Client: Which surface of the target, a cupin type-2 domain-containing protein, does this nanobody cover?

Target: MAVMQKVSIEALARQQLERATASGRNAADTVVGGHERVLRQTVIGMLAGAELGEHENPGEASVYVLKGSVRLVAGDEEWDARTGDLLRIPDVRHSLVALADSAVLLTVAKRP

Starting nanobody: EVQLVESGGGLVQAGGSLRLSCVASGISIAYIEMAWYRQPPGNERDWVATITSRGTDYADSVKGRFTVSRDNAKNTLYLQMNSLEPEDTATYYCWDNLLDIWGQGTLVTVSS

Predicted structure:
């Protein structure tokens, strides 16, 4: 019988923004995941102007904006998203820029 | 571009100590999950140690001998390795859970 754990995503978003301020850039806390798990969900805090530099995801991914505004950049294309928006992340190298102090929920379904 | 670059590897006598560094760029590693893995010659990559915002965890084979830490100001992850044994010989990699990125590795050779 698994123990159900409830997590306040709103509280984590505030915490990650506080931590991002302390680091001067970003912070994150993975709330769903593990060694053998396919599903990973991470709350990321980013200060305005901060960038998660160009990278690929280890599988299918989306980012949901909990607070603020972000820009996803892939090659010559970009997409803006703000609180309440979800971006389906393309399967190519991309970066994410915070246009304002932002918190997002990154979801990844990892490829085997 | 996000990169992790390991350094500090080398040849060391059994019983000796070594500190590995992993410098991150393109991402702040403060408050995110980071880990060290190692790949012995001719073998698969094995988990060594993990650091999160909540604490640290270690593989049984290294508990009490290895310590993972980080310096947020230098955006650097460390692995302090004490009481080294020949079976610790491996290429050591750092890994970031947020973007699932690996460094290029640094070789540690422990002689008898």
């Amino acid at each position: 019988m698994a123990v159900m754990q409830k997590v306040s995503i709103e509280a984590l978003a505030r915490q990650q923004l506080e931590r991002a301020t302390a680091s001067g850039r970003n912070a994150a806390d993975t709330v769903v995941g593990g060694h053998e798990r396919v599903l990973r969900q991470t709350v990321i805090g980013m200060l305005a102007g901060a960038e998660l530099g160009e990278h690929e995801n280890p599988g299918e991914a989306s980012v949901y904006v909990l607070k603020g505004s972000v820009r996803l950049v892939a090659g010559d294309e970009e997409w803006d998203a703000r609180t309440g928006d979800l971006l389906r992340i393309p399967d190519v190298r991309h970066s994410l820029v915070a246009l304002a102090d932002s918190a997002v929920l990154l979801t990844v379904a990892k490829r085997p | 571009e996000v990169q992790l670059v390991e350094s500090g590897g080398g040849l060391v006598q059994a019983g000796g100590s070594l500190r590995l560094s992993c410098v991150a760029s393109g991402i702040s590693i403060a408050y995110i999950e980071m880990a060290w893995y190692r790949q012995p010659p001719g073998n698969e990559r094995d988990w060594v140690a993990t650091i999160t915002s909540r604490g640290t965890d270690y593989a049984d084979s290294v508990k009490g001998r290895f310590t993972v830490s980080r310096d947020n100001a230098k955006n650097t992850l460390y692995l302090q390795m004490n009481s080294l044994e020949p079976e610790d010989t491996a290429t050591y990699y750092c890994w970031d859970n947020l973007l699932d990125i690996w460094g290029q590795g640094t070789l540690v050779t422990v002689s008898s």

Consultant: It covers part of a helix, the neighbouring strands and their loops. All structures and binding effects here are computed predictions, not laboratory measurements. Numbering is sequential along each chain, with no antibody scheme.

Client: I'm thinking about Y31F in CDR1, where the tyrosine rests on target R19 and A27. Worth it?

Consultant: Not for binding; no change is expected. Phenylalanine meets target R19, A22 and S23, so the hydroxyl seems dispensable. The starting design remains the current lead.

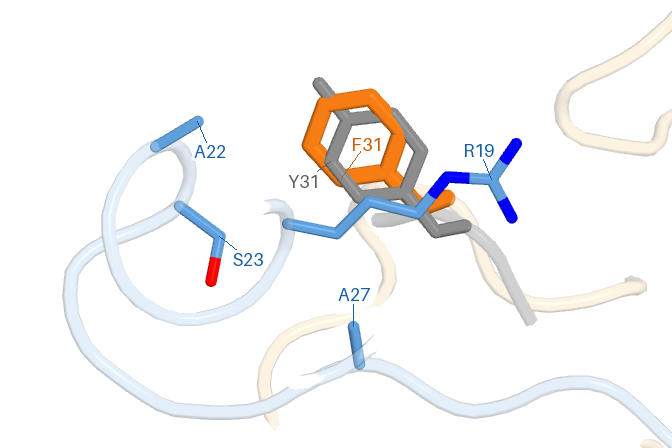
Y31F with target R19, A22, S23 and A27, the old side chain gray, the new one orange and the target blue. Only one of the repeated predictions is pictured each time, with dashes for its possible hydrogen bonds; the text follows the consensus of the predictions, so the two can differ.

Client: In CDR3, L99 touches target H55. What is the expected affinity change for L99V?

Consultant: None to speak of. Valine touches target L52 and H55, while binder V2 and I27 lose contacts, perhaps an even trade.

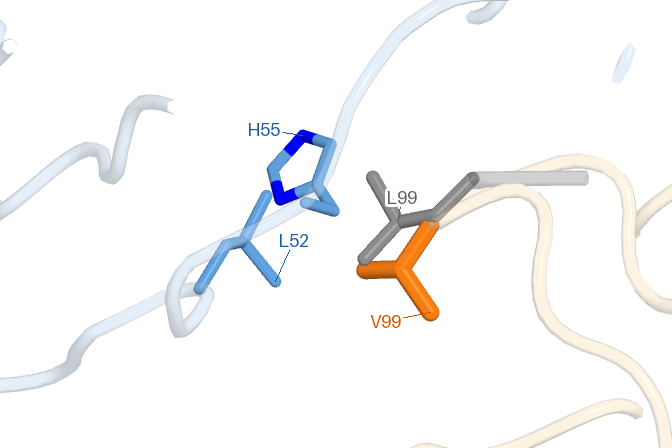
L99V with target L52 and H55.

Client: In CDR2, R54 forms a salt bridge with target D29. Does R54Q bind less well than the current lead?

Consultant: No, about as well in the predictions. Glutamine only grazes target R19, but a new salt bridge from binder D100 to target K110 may compensate.

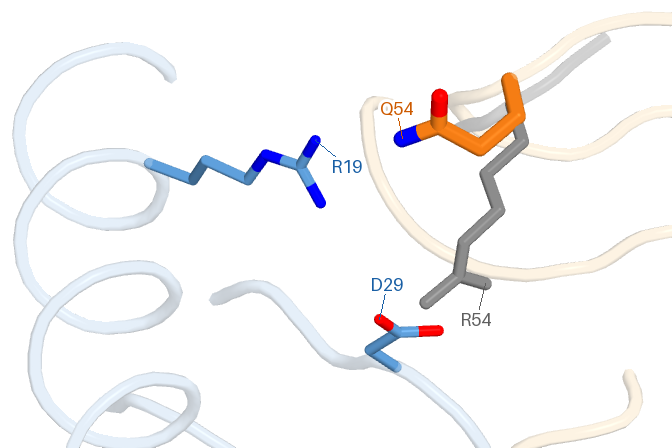
R54Q with target R19 and D29.

Client: Is Y31F/I32L/L99F/I101V worth making? Binder Y31 touches target R19 and A27, binder I32 meets target A28, and binder L99 and, faintly, I101 meet target H55.

Consultant: Probably, yes. A gain in binding is predicted, and this becomes the current lead. Binder F31 touches target R19 and A22, binder L32 covers target A27 and A28, and binder V101 has no lasting contact. Binder F99 spans target L52, H55 and L106, plausibly filling that largely nonpolar patch better, though no single substitution can take the credit.

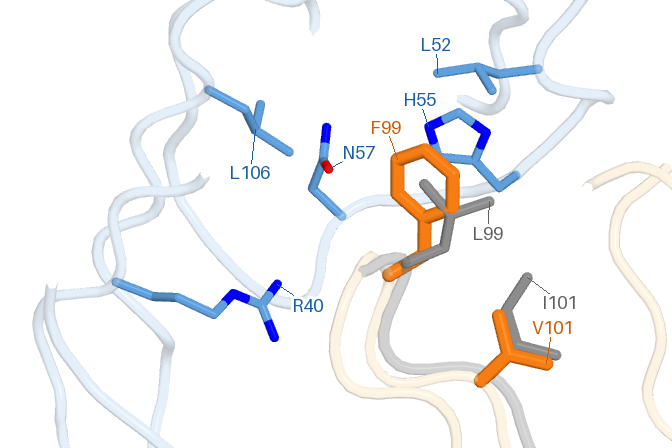
L99F/I101V with target R40, L52, H55, N57 and L106.

Client: In CDR3, L98 lies against target A28, T42 and I44, its backbone hydrogen-bonded to target R40. What affinity change is expected for L98D?

Consultant: A large decrease. The binder's placement is too uncertain to read contacts from, but burying a charge in that mostly nonpolar spot is probably costly.

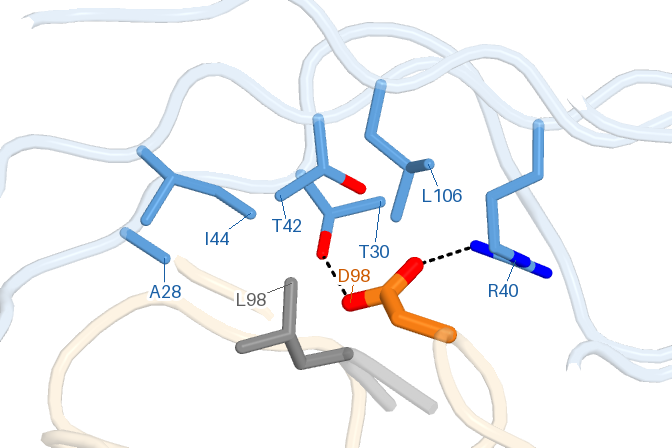
L98D with target A28, R40, T42 and I44.

Client: In CDR2, S53 hydrogen-bonds to target R19. Does S53Q bind less well than the current lead?

Consultant: No, it is predicted to bind far better and is carried forward. Glutamine hydrogen-bonds to target Q16, R19 and the A28 backbone, apparently reaching partners that serine is too short for. Binder F31 also gains contact with target S23 and a backbone hydrogen bond with target A28.

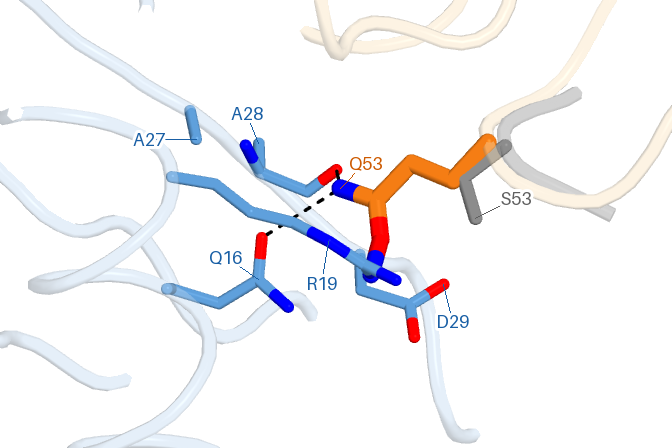
S53Q with target Q16, R19 and A28.

Client: Binder F31 now lies on target R19, A22, S23 and A27. Is restoring tyrosine with F31Y worthwhile?

Consultant: Not for binding; no change is expected. Those contacts and the backbone bond to target A28 persist, suggesting that either ring serves.

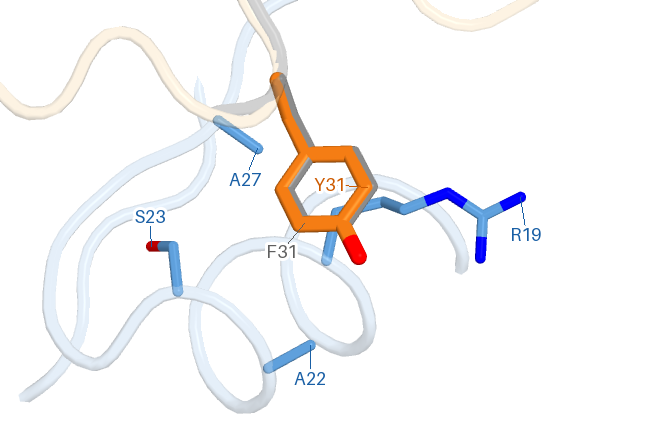
F31Y with target R19, A22, S23 and A27.

Client: In CDR3, W95 has no consistent contact with the target. How should W95L change affinity?

Consultant: An increase is predicted, making this the current lead. Leucine has no consistent contact either. Binder F99 picks up target L106 again and binder N97 loses its hydrogen bond to target T30, but the contacts don't clearly explain the gain.

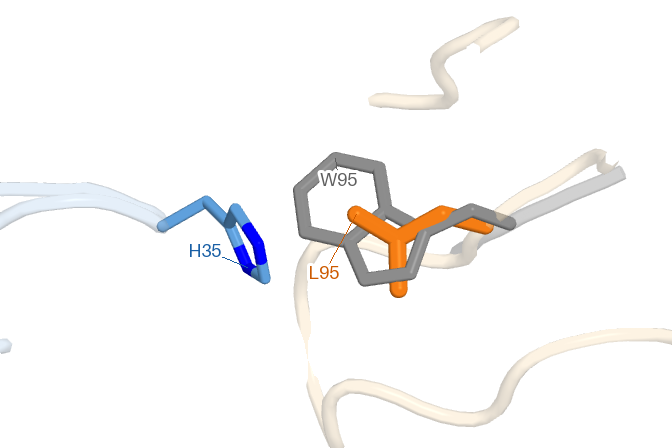
W95L with target H35.

Client: In CDR1, I27 leans on target L52. Does I27E bind less well?

Consultant: Yes, far less well, by prediction. Glutamate lies against target R25 instead, and binder E1 and V2 lose contacts with target R93, G53 and E54. A nonpolar side chain here probably helps seat both CDR1 and the binder's N-terminus.

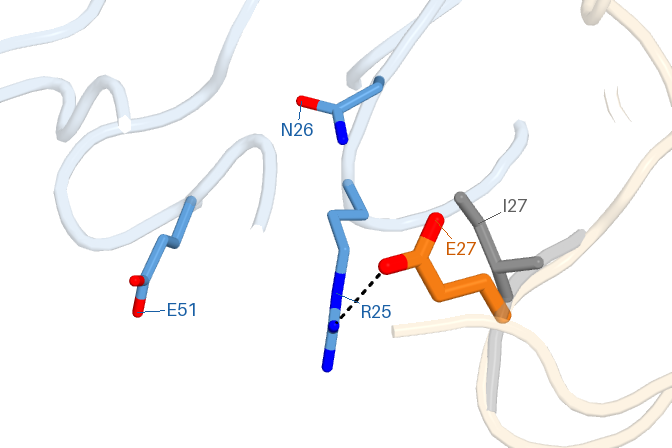
I27E with target R25, N26 and E51, the old binder overlaid on the new pose.

Client: Is S28I/A30V/L98P/D100M worth trying? Binder S28 contacts target R25 and N26, and binder A30 brushes target S23. Binder L98 covers target A28, T42 and I44, while binder D100 contacts target R40 and P58.

Consultant: Probably not; binding is predicted to fall sharply. The CDR1 replacements keep their contacts, but binder P98 only skims target I44 and L106, and binder M100 only skims target H55. Lost CDR3 packing and bonds to target R40 are plausible causes, though the substitutions aren't separated.

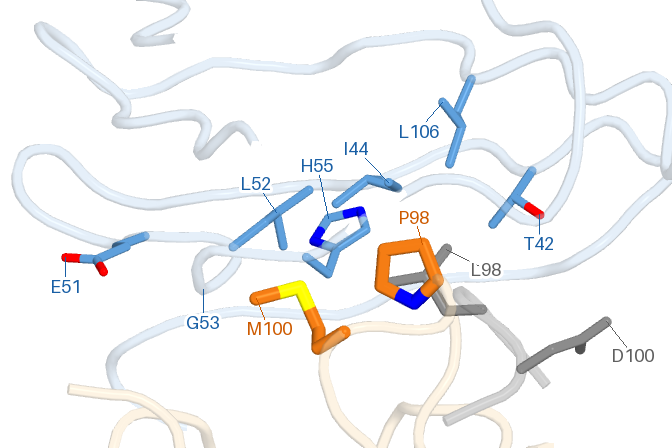
L98P/D100M with target T42, I44, H55 and L106.

Client: Binder Q53 bonds to target Q16, R19 and A28. What is the expected affinity change on reverting with Q53S?

Consultant: A decrease. Serine keeps only the bond to target R19, and binder F31 loses its hold on target S23 and A28, which again suggests that glutamine's reach matters.

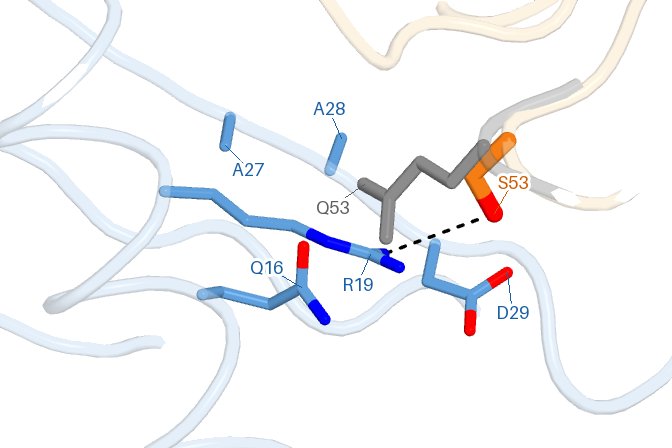
Q53S with target Q16, R19 and A28.

Client: Binder R54 still pairs with target D29. Does R54L bind less well than the current lead?

Consultant: Yes, predicted binding is much weaker. Leucine loses the salt bridge and only brushes target Q5. Glutamine was tolerated without that bridge, although in the starting design, so polarity may matter more than charge here.

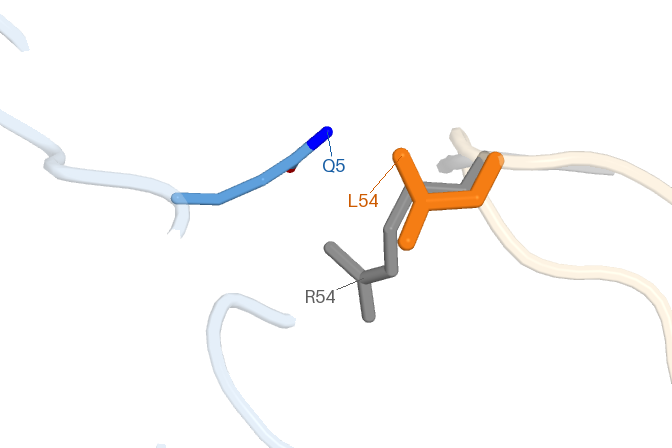
R54L with target Q5, the old binder overlaid on the new pose.

Client: I'm considering G26A/I27S/S28L/L95Y. Binder G26 makes backbone bonds to target R25 and G53, binder I27 and S28 contact target L52, R25 and N26, and binder L95 has no regular partner. Worth it?

Consultant: Probably not; a large fall in binding is predicted. The binder shifts, its A26 and S27 hold no stable contact, and its L28 and Y95 merely graze the target. Disrupting the close fit of CDR1 may be responsible, but no one substitution can be blamed.

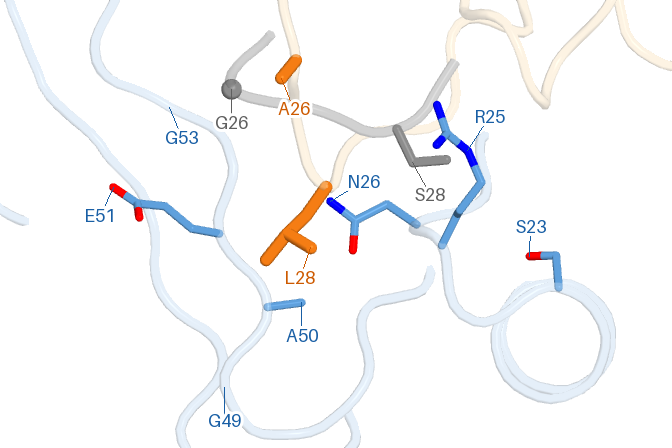
G26A/S28L with target R25, N26 and G53.

Client: What affinity change is expected for L95T alone, at that binder position without a regular partner?

Consultant: None to speak of. Threonine also lacks a partner, though binder N97 gains a hydrogen bond to target R40. Being smaller than tryptophan may be what counts.

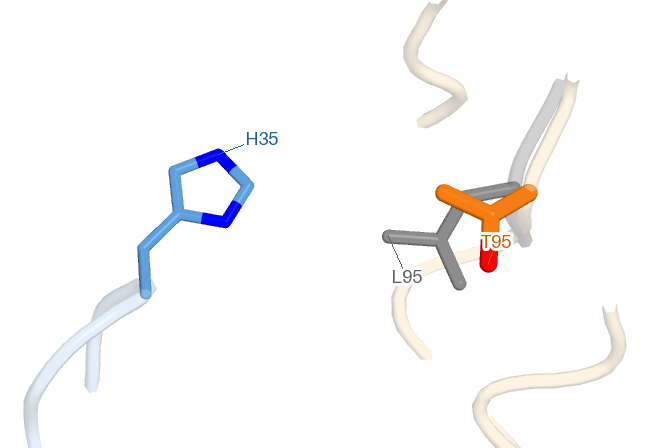
L95T with target H35.

Client: Back to the binder ring on target R19, A22, S23 and A27: does F31Y bind less well in the current lead?

Consultant: No, modelled binding is again about the same. The contacts are unchanged, and the hydroxyl appears to add nothing.

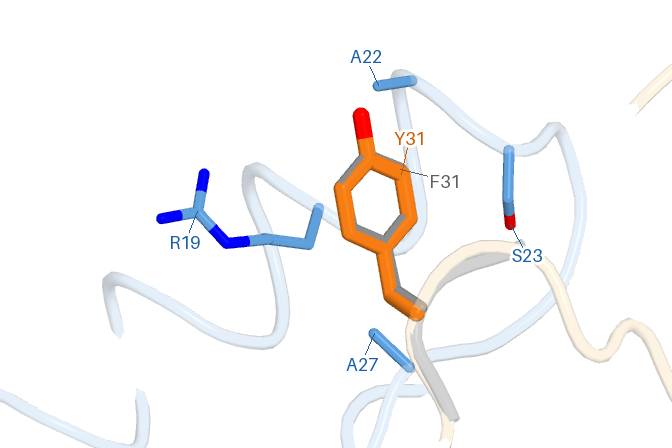
F31Y with target R19, A22, S23 and A27.

Client: Binder S28 touches target R25, and its backbone bonds to target N26. Is S28V worthwhile?

Consultant: Not for binding; no change is expected. Valine keeps both contacts, presumably because neither needs the serine hydroxyl. Binder G26 loses its bond to target R25, while binder L32 gains contact with target A27.

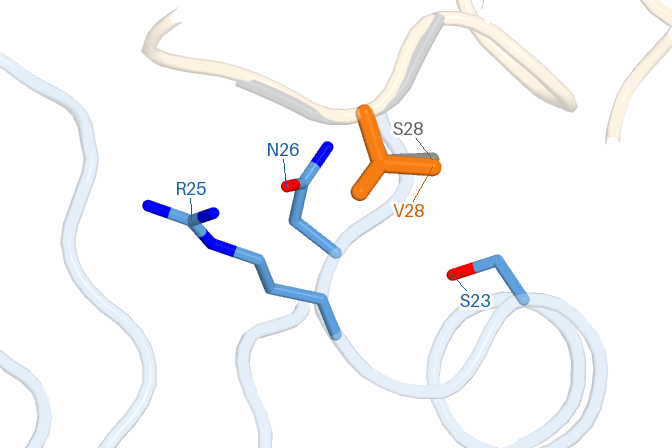
S28V with target S23, R25 and N26.

Client: Binder F99 sits against target L52, H55 and L106. What is the expected affinity change for F99H?

Consultant: A large decrease. Histidine retains only target L52, the binder moves, and its N-terminus loses contacts. Since leucine and valine both served in the starting design, histidine's polarity is the likelier problem than its size.

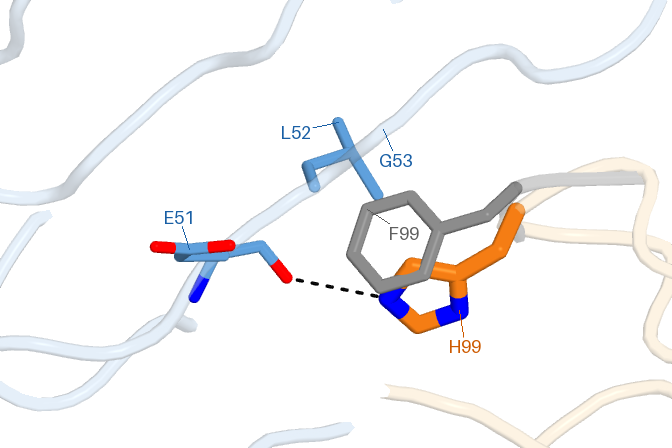
F99H with target E51, L52 and G53, the old binder overlaid on the new pose.

Client: Binder D100 forms a salt bridge with target R40 and touches target P58. Does D100I bind less well?

Consultant: Yes, less well, as modelled. Isoleucine touches both residues but cannot pair with the arginine's charge, which probably explains the loss. Binder F99 also slips off target L106.

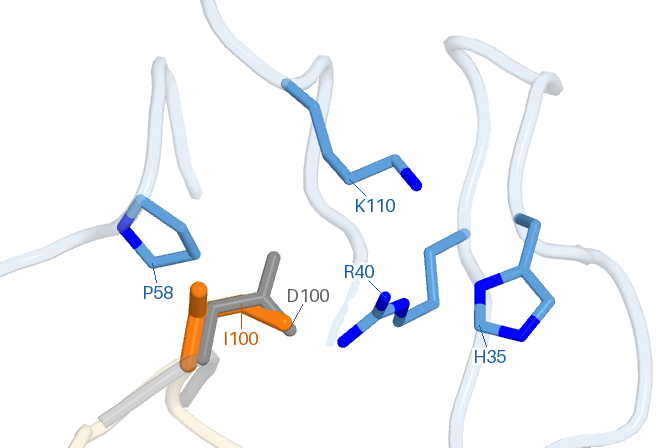
D100I with target R40 and P58.

Client: Which design comes out best overall?

Consultant: Y31F/I32L/S53Q/W95L/L99F/I101V. It is predicted to bind far better than the start, with a confidently modelled interface.

Its sequence: EVQLVESGGGLVQAGGSLRLSCVASGISIAFLEMAWYRQPPGNERDWVATITQRGTDYADSVKGRFTVSRDNAKNTLYLQMNSLEPEDTATYYCLDNLFDVWGQGTLVTVSS

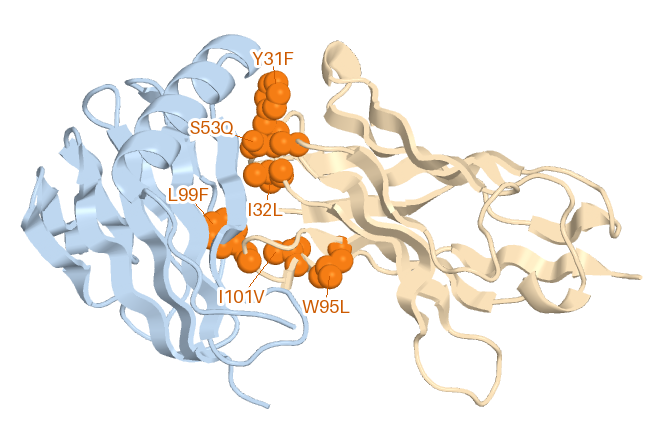
The whole final complex, with the target pale blue, the binder pale orange and side chains that differ from the start as orange spheres.

Client: So what does this target want from a binder?

Consultant: The predictions favor a nonpolar centre: binder L98 on target A28, T42 and I44, binder F99 on target L52, H55 and L106, and binder I27 on target L52. Around it they favor polar partners: glutamine at binder position 53 reaching target Q16, R19 and A28, aspartate at 100 pairing with target R40, and arginine or perhaps another polar residue at 54, near target D29.

Backbone hydrogen bonds from binder V2, G26, S28 and F31 complete the fit. Binder position 31 accepts phenylalanine or tyrosine, 28 serine or valine, and 95 leucine or threonine in preference to tryptophan. The predictions argue against charged or polar side chains at binder positions 27, 98 and 99, nonpolar ones at 54 and 100, and shortening 53 to serine.